Target, a DUF1876 domain-containing protein from Streptomyces: MPHTEEWKVRLYLFEEEDRTKARVVLDTGTKQLTGHGAAHRNPVDPDVPEIGDELAAGRALYDLGRQLVEVADRDLERMNSPENGRRAGPSSDRTVPTPEHMRRG

Starting design, a 93-residue minibinder: SNPFETTQERVRRTLAMLFKTMAGMFLAVVINWENTLRALGIKDPALEAEMTALAAELRAFLGGEATSEGFNALQAKHEAIDDKYIEAMKASR

The predicted pose of the binder on its target:
């Protein structure tokens, strides 16, 4: 049976006199990532705020996408890392599951 | 593409593509900053030197290995210069 998971994405535009800044927030329920983008008004071209908004938003979405792929890369690295010499936090045993910390809630 | 590529290799190839795409966008923005300062006659030699240096670093990044550390350093410089560019534009008014 397929499983559906919902992630919430909110995009905020901050329209300033000389530029639009964009912030996109991804909330997966367990992680929150924020992508940023900006686009400047070109003073030698017609003032078209919608193009600046679209560029800023697109750049923020690219930035969020990059961060997601980075998270995936780091998660794979942790799955594939030797236990000795690679762990940063409190000491952990090898990843043989035990019922207590591998149980589905 | 390579039929024996591992999942991690595919992820890292995607990441390198994203880094290069974003570096290209940063470079286009820096070129636009330089052109705008010139078109408006705004003289700020220190800022222009920073922009020239960043553009050179972005071109080197685009032609080399796309590492996360390298990209993050360029993004930080781009953001800092962005702020200085806005201040230069405000000061010209």
């Amino acid at each position: 049976m397929p499983h559906t998971e919902e992630w919430k994405v909110r995009l905020y535009l901050f329209e300033e006199e000389d530029r639009t800044k964009a912030r996109v927030v991804l909330d997966t329920g367990t992680k929150q990532l924020t992508g940023h983008g900006a686009a400047h008004r070109n003073p030698v071209d017609p003032d078209v705020p919608e193009i600046g908004d679209e560029l800023a938003a697109g750049r923020a979405l690219y930035d969020l996408g990059r961060q997601l792929v980075e998270v995936a890369d780091r998660d794979l690295e942790r799955m594939n890392s030797p236990e000795n010499g690679r762990r940063a936090g409190p000491s952990s045993d090898r990843t043989v599951p035990t019922p207590e910390h591998m149980r589905r809630g | 593409s390579n039929p024996f590529e591992t999942t991690q290799e595919r992820v890292r190839r995607t990441l390198a593509m994203l880094f290069k795409t974003m570096a290209g966008m940063f470079l286009a923005v820096v070129i636009n900053w330089e052109n705008t300062l010139r078109a408006l006659g705004i003289k700020d030699p220190a800022l222009e030197a920073e922009m020239t240096a960043l553009a050179a670093e972005l071109r080197a990044f685009l032609g080399g290995e796309a590492t996360s550390e390298g990209f993050n350093a360029l993004q930080a410089k781009h953001e800092a210069i962005d702020d200085k560019y806005i201040e230069a534009m405000k000061a010209s008014r």

The site spans a helical face of the target, from Arg59 to Asn80, and a strand-and-loop patch including Glu17, Asp18, Arg19, His40 and Pro43. The binder meets it mainly through helices 1 and 3. Each round changes the incumbent, the best binder so far. All structures and outcomes here are computed, not measured.

## Round 1

Do p.Gln8Ser, p.Val11Ala, p.Phe19Met and p.Ile86Ser together compromise binding?

Result: Yes, predicted binding suffers greatly. Originally, binder Gln8 and Val11 meet the target around Leu76, while binder Phe19 and Ile86 rest on target Arg66 and His40 respectively. All four side chains shrink and the variant cannot be placed reliably, but no single change can be blamed.

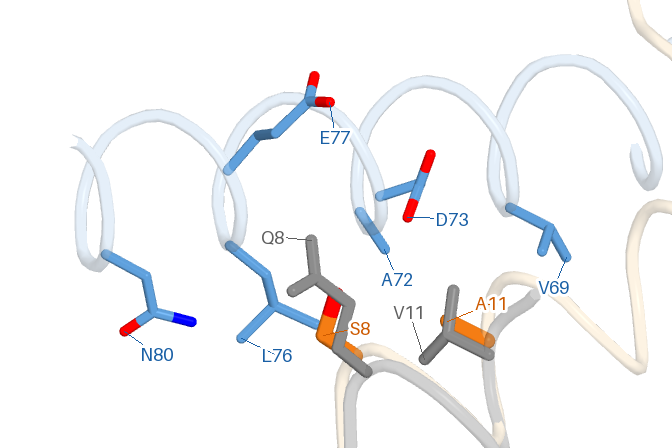
Changes p.Gln8Ser and p.Val11Ala overlaid on the earlier pose near target Ala72, Asp73 and Leu76, with old side chains gray, new ones orange and target residues blue. These views use one predicted model apiece and draw its polar contacts as dashes; the text counts only contacts that most of the models share.

## Round 2

Would the p.Arg12Lys variant be preferred over the incumbent?

Result: No, the incumbent is predicted to bind far better. Binder Arg12, in helix 1, forms salt bridges with target Asp73 and Glu77. Lysine keeps the charge yet yields no dependable complex, suggesting that arginine's reach and forked tip matter.

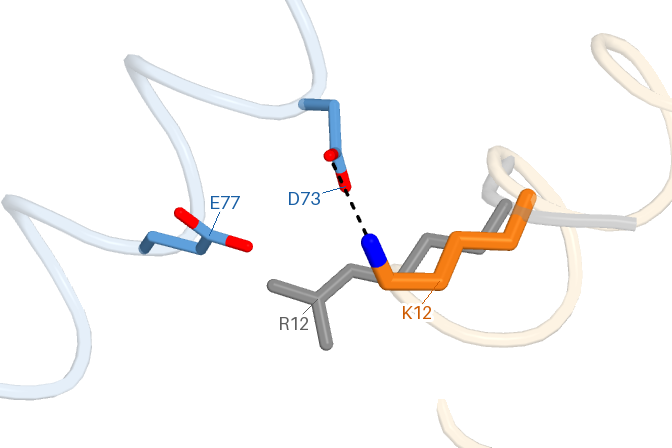
Change p.Arg12Lys beside target Asp73 and Glu77.

## Round 3

Could p.Arg93Met give the binder a tighter hold?

Result: No, the modelled hold is looser. The binder's terminal Arg93 pairs with target Glu17 and Asp18. Uncharged methionine cannot form these salt bridges and finds no lasting contact.

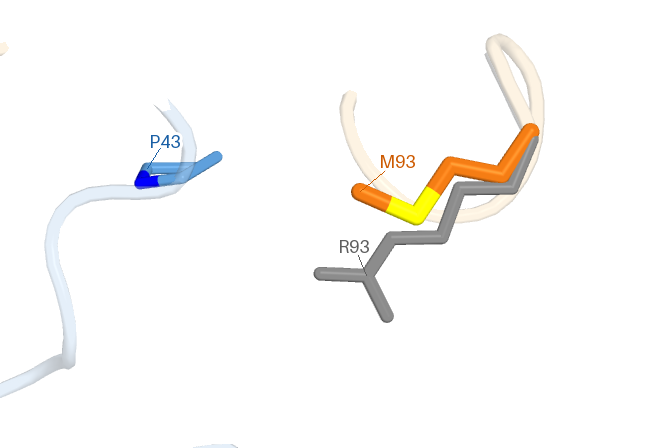
Change p.Arg93Met near target Pro43, with the old binder overlaid on the new pose.

## Round 4

Does p.Leu18Asp make this a better or a worse binder?

Result: A far worse binder, by prediction. Binder Leu18, in helix 1, nestles against target Tyr62, Arg66 and Val69. With aspartate no clear arrangement emerges, probably because burying a short, charged group there is costly.

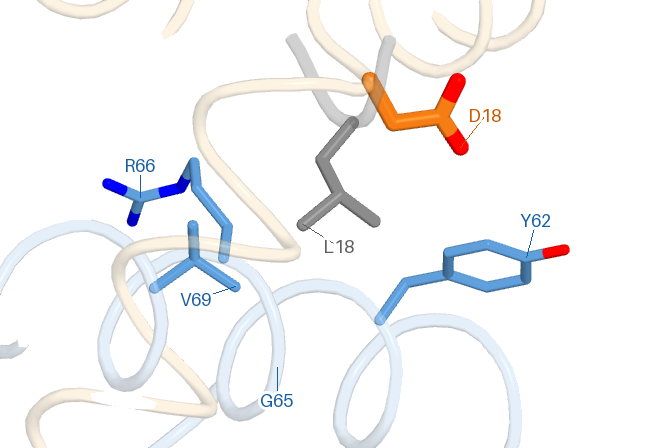
Change p.Leu18Asp on the earlier pose, among target Tyr62, Arg66 and Val69.

## Round 5

Do p.Gln8Phe, p.Trp33His, p.Asp82Glu and p.Arg93Tyr compromise binding?

Result: Yes, computed binding falls sharply. The original residues engage target Leu76, His40, Arg19, Glu17 and Asp18, and the variant's placement is uncertain. Losing the charge of binder Arg93 may contribute, as in round 3, but the effects cannot be separated.

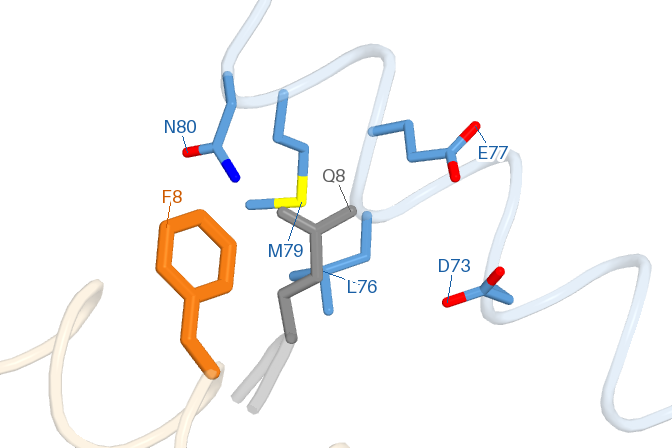
Change p.Gln8Phe near target Leu76, Glu77 and Asn80.

## Round 6

Would p.Asp82Gln be preferred for engaging the target?

Result: No, the incumbent is expected to bind much better. Binder Asp82, in helix 3, makes a salt bridge to target Arg19 and a hydrogen bond to target His40. Longer, neutral glutamine gives no trustworthy pose, so charge, length or both probably matter.

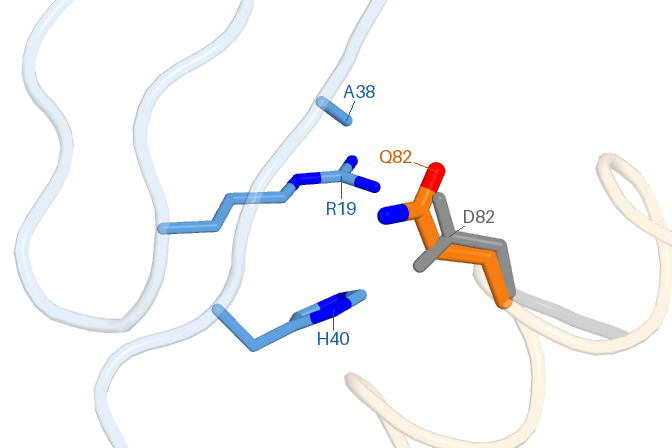
Change p.Asp82Gln on the earlier pose, with target Arg19, Ala38 and His40.

## Round 7

Could p.Ile86Ser tighten the binder's hold?

Result: Yes, the predicted hold is tighter, and this variant becomes the incumbent. Binder Ile86, in helix 3, leans on target His40, whereas serine hydrogen-bonds to target Asp18. A small hydroxyl seems to suit this charged edge. Elsewhere, binder Leu15 gains contact with target Arg66, and binder Gln75 a hydrogen bond to target Asp63.

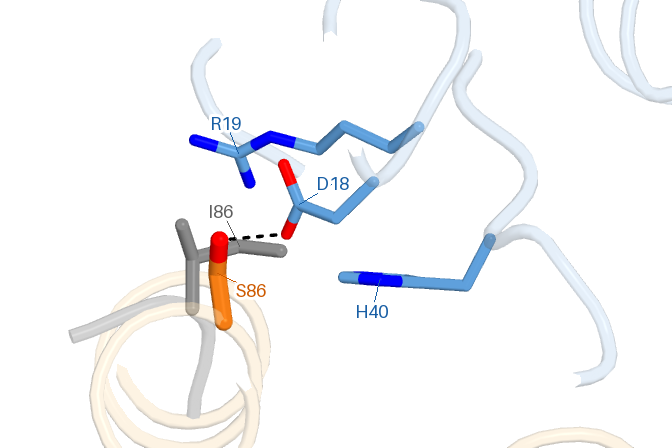
Change p.Ile86Ser beside target Asp18, Arg19 and His40.

## Round 8

Is the binder better or worse with p.Phe71Tyr, p.Glu79Tyr, p.Asp82Tyr and p.Met89Trp?

Result: Much worse, as modelled. In helix 3, binder Phe71 touches target Arg66 and binder Asp82 holds target Arg19 and His40, while the other two lack steady partners. No reliable complex emerges. Removing the aspartate is one plausible cause among several.

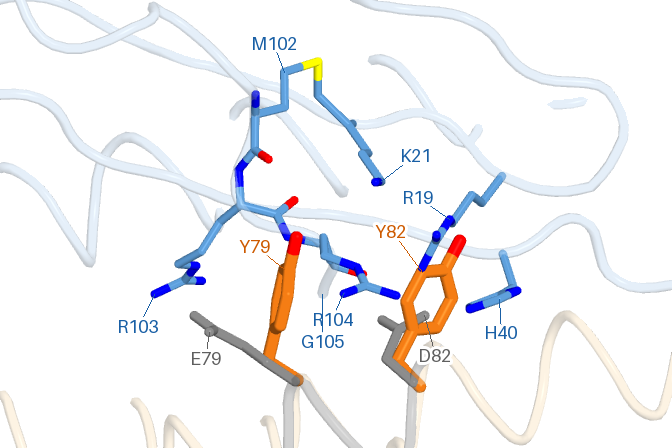
Changes p.Asp82Tyr and p.Glu79Tyr on the earlier pose, near target Arg19, Lys21, His40 and Arg103.

## Round 9

Does p.Met89Gln compromise binding relative to the incumbent?

Result: Yes, the predicted loss is large. Binder Met89, in helix 3, has no persistent target contact, yet polar glutamine leaves the pose unresolved. The contacts do not explain this.

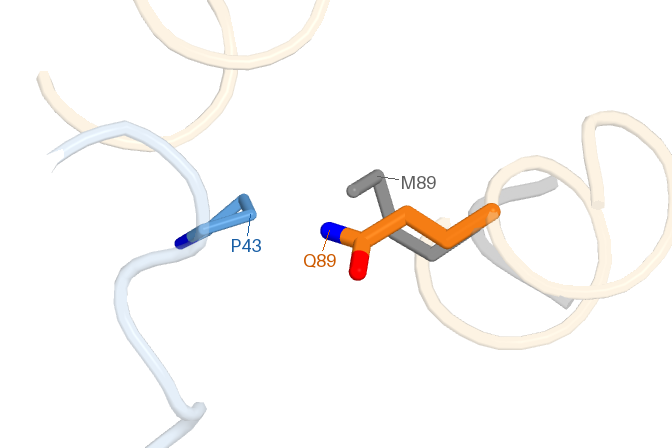
Change p.Met89Gln on the earlier pose, with target Pro43.

## Round 10

Would p.Leu40Phe be preferred over the incumbent?

Result: No, the incumbent is computed to bind better. Binder Leu40, in helix 1, only grazes target Pro43 and Val44. The larger phenylalanine settles against that proline, and binder Met25 gains contact with target Arg59. These added contacts leave the decline unexplained.

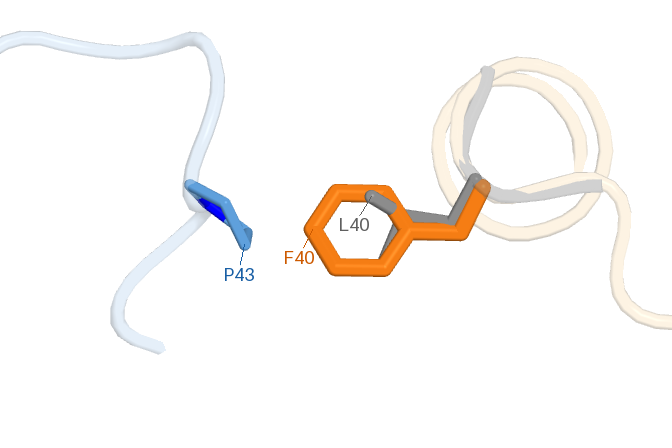
Change p.Leu40Phe beside target Pro43, with the old binder overlaid on the new pose.

## Round 11

Could p.Leu18Ile give a tighter hold on the target?

Result: No, a looser hold is predicted. Binder Leu18 contacts target Arg66 and Val69, but isoleucine keeps only the arginine. Binder Val11 also loses target Ala72. Both side chains are hydrophobic, so branching nearer the backbone probably fits less well.

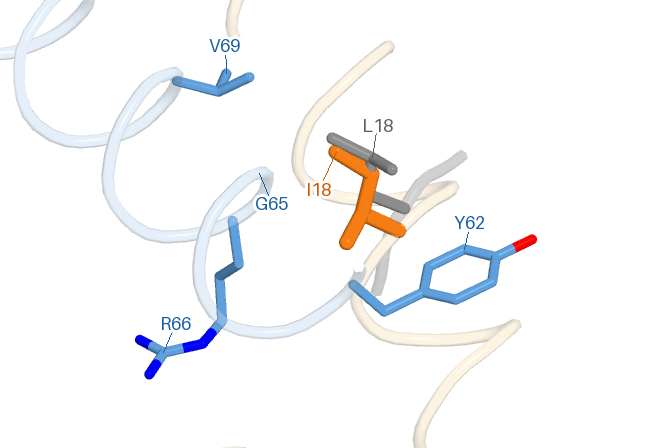
Change p.Leu18Ile among target Tyr62, Gly65, Arg66 and Val69.

## Round 12

Do p.Gln8Phe, p.Leu15Arg, p.Leu18Val and p.Gln75Glu make a better or a worse binder?

Result: A far worse one, by prediction. Beforehand, binder Gln8 touches target Leu76, both leucines cover target Arg66 and Val69, and binder Gln75 hydrogen-bonds to target Asp63 and Arg66. The variant cannot be positioned with confidence. Disrupted leucine packing may contribute, though no change is isolated.

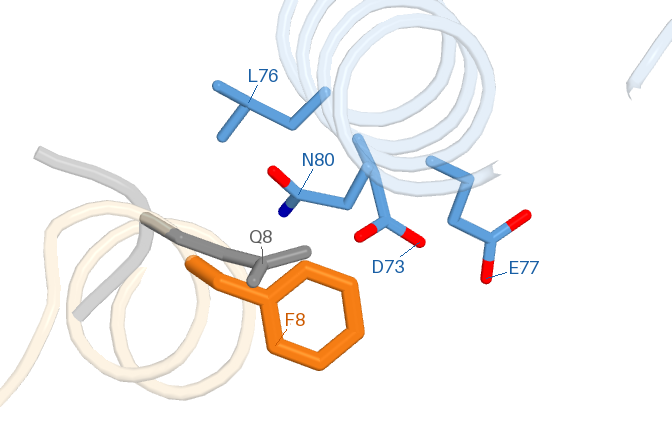
Change p.Gln8Phe with target Asp73, Leu76, Glu77 and Asn80.

## Round 13

Does p.Glu79Ile compromise binding?

Result: Yes, modelled binding drops steeply. Binder Glu79, in helix 3, has no regular partner on the target, yet a hydrophobic replacement leaves no convincing pose. The contacts offer no explanation.

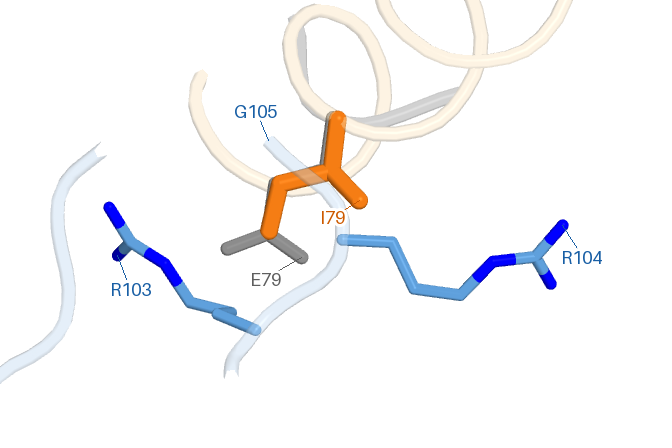
Change p.Glu79Ile on the earlier pose, near target Arg103, Arg104 and Gly105.

## Round 14

Would a variant with p.Arg12Tyr, p.Trp33His, p.Glu79Leu and p.Asp83Gln be preferred?

Result: No, predictions favor the incumbent by far. The changes remove the charges linking binder Arg12 to target Asp73 and Glu77, and binder Asp83 to target Arg19. They also shrink the ring against target His40 and again make binder position 79 hydrophobic. Any could contribute, and the new contacts are undetermined.

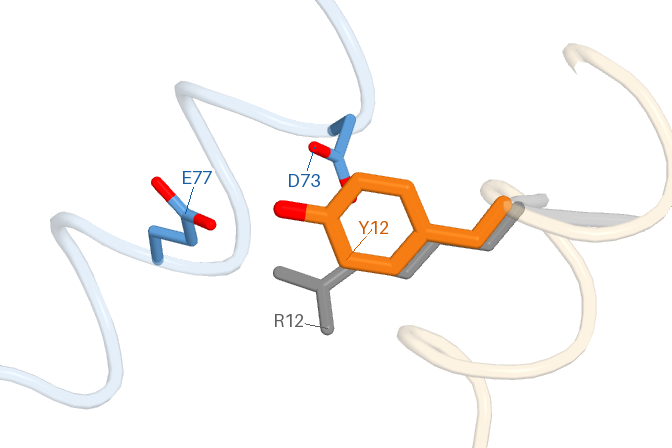
Change p.Arg12Tyr on the earlier pose, beside target Asp73 and Glu77.

## Round 15

Could p.Thr14Ile, p.Phe19Met, p.Val29Asp and p.Glu65Pro tighten the hold?

Result: Yes, the computed hold is tighter, and all four join the incumbent. In helix 1, binder Val29 only brushes target Arg59, whereas aspartate forms a salt bridge with it. Binder Ile14 keeps contact with target Val69, and binder Met19 keeps target Arg66 but loses Glu70. Binder loop position 65 has no steady contact either way.

Elsewhere, binder Arg93 adds packing against target Glu17, while binder Leu15 loses its packing, and Gln75 its hydrogen bond, with target Arg66. The new charge pair and a more hydrophobic partner for target Val69 plausibly help, but credit belongs to the group.

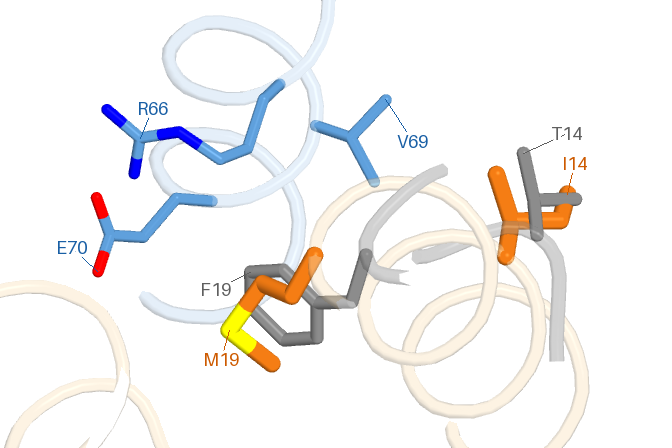
Changes p.Phe19Met and p.Thr14Ile near target Arg66, Val69 and Glu70.

## Round 16

Does p.Gln8Glu turn this into a better or a worse binder?

Result: Neither; predicted binding is comparable, and the incumbent stays. At binder position 8, both side chains lie against target Leu76 and hydrogen-bond to target Asn80, so their shared shape seems to matter more than charge.

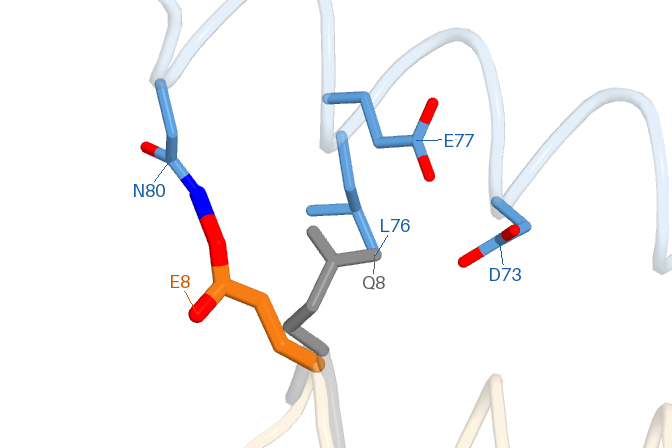
Change p.Gln8Glu beside target Leu76 and Asn80.

## Round 17

Does p.Val11Ala compromise binding?

Result: No, it is predicted to roughly match the incumbent, which is retained. Binder Val11 contacts target Ala72, Asp73 and Leu76, while the smaller alanine just skims target Val69 and Leu76. Binder Leu15 trades target Val69 for Arg66, and binder Gln75 regains its hydrogen bond to that arginine, perhaps compensating.

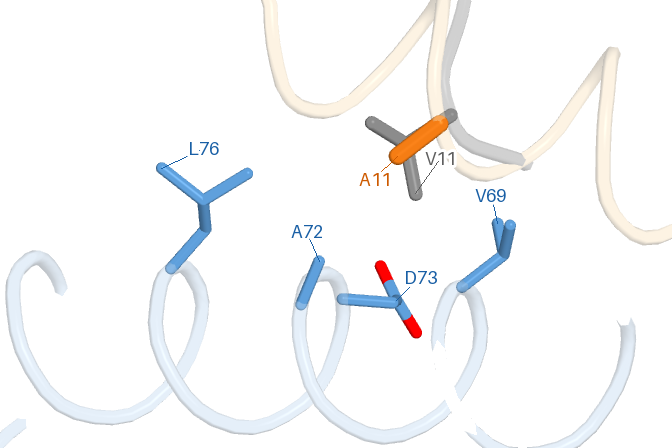
Change p.Val11Ala among target Val69, Ala72, Asp73 and Leu76.

## What the target wants

The best design in the series carries p.Thr14Ile, p.Phe19Met, p.Val29Asp, p.Glu65Pro and p.Ile86Ser, and is predicted to bind far better than the start, with a confidently modelled interface.

Its sequence: SNPFETTQERVRRILAMLMKTMAGMFLADVINWENTLRALGIKDPALEAEMTALAAELRAFLGGPATSEGFNALQAKHEAIDDKYSEAMKASR

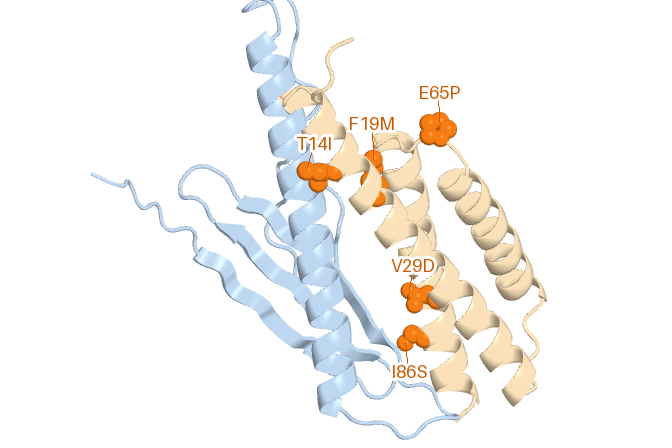
The final complex, with the target pale blue, the binder pale orange and side chains that differ from the start as orange spheres.

The predictions favor a hydrophobic strip of binder Ile14, Leu15, Leu18, Met19, Met22 and Met25 along target Tyr62, Arg66 and Val69, with leucine preferred at 18. Around it, they favor complementary charges: binder Arg12 for target Asp73 and Glu77, binder Asp82 for target Arg19, and binder Arg93 for target Glu17 and Asp18. Binder Asp29 and Asp83 also form salt bridges, and binder Trp33 and Tyr85 lie against target His40, though none is tested alone.

Serine is favored over isoleucine at binder position 86, although its hydrogen bond is not a steady feature of the final complex. Binder position 8 tolerates glutamate, and 11 tolerates alanine.

Within the binder, the predictions argue against lysine at 12, aspartate or isoleucine at 18, and neutral replacements at 82 or 93. They also disfavor p.Leu40Phe, p.Glu79Ile and p.Met89Gln, so a position with little target contact is not necessarily free to vary.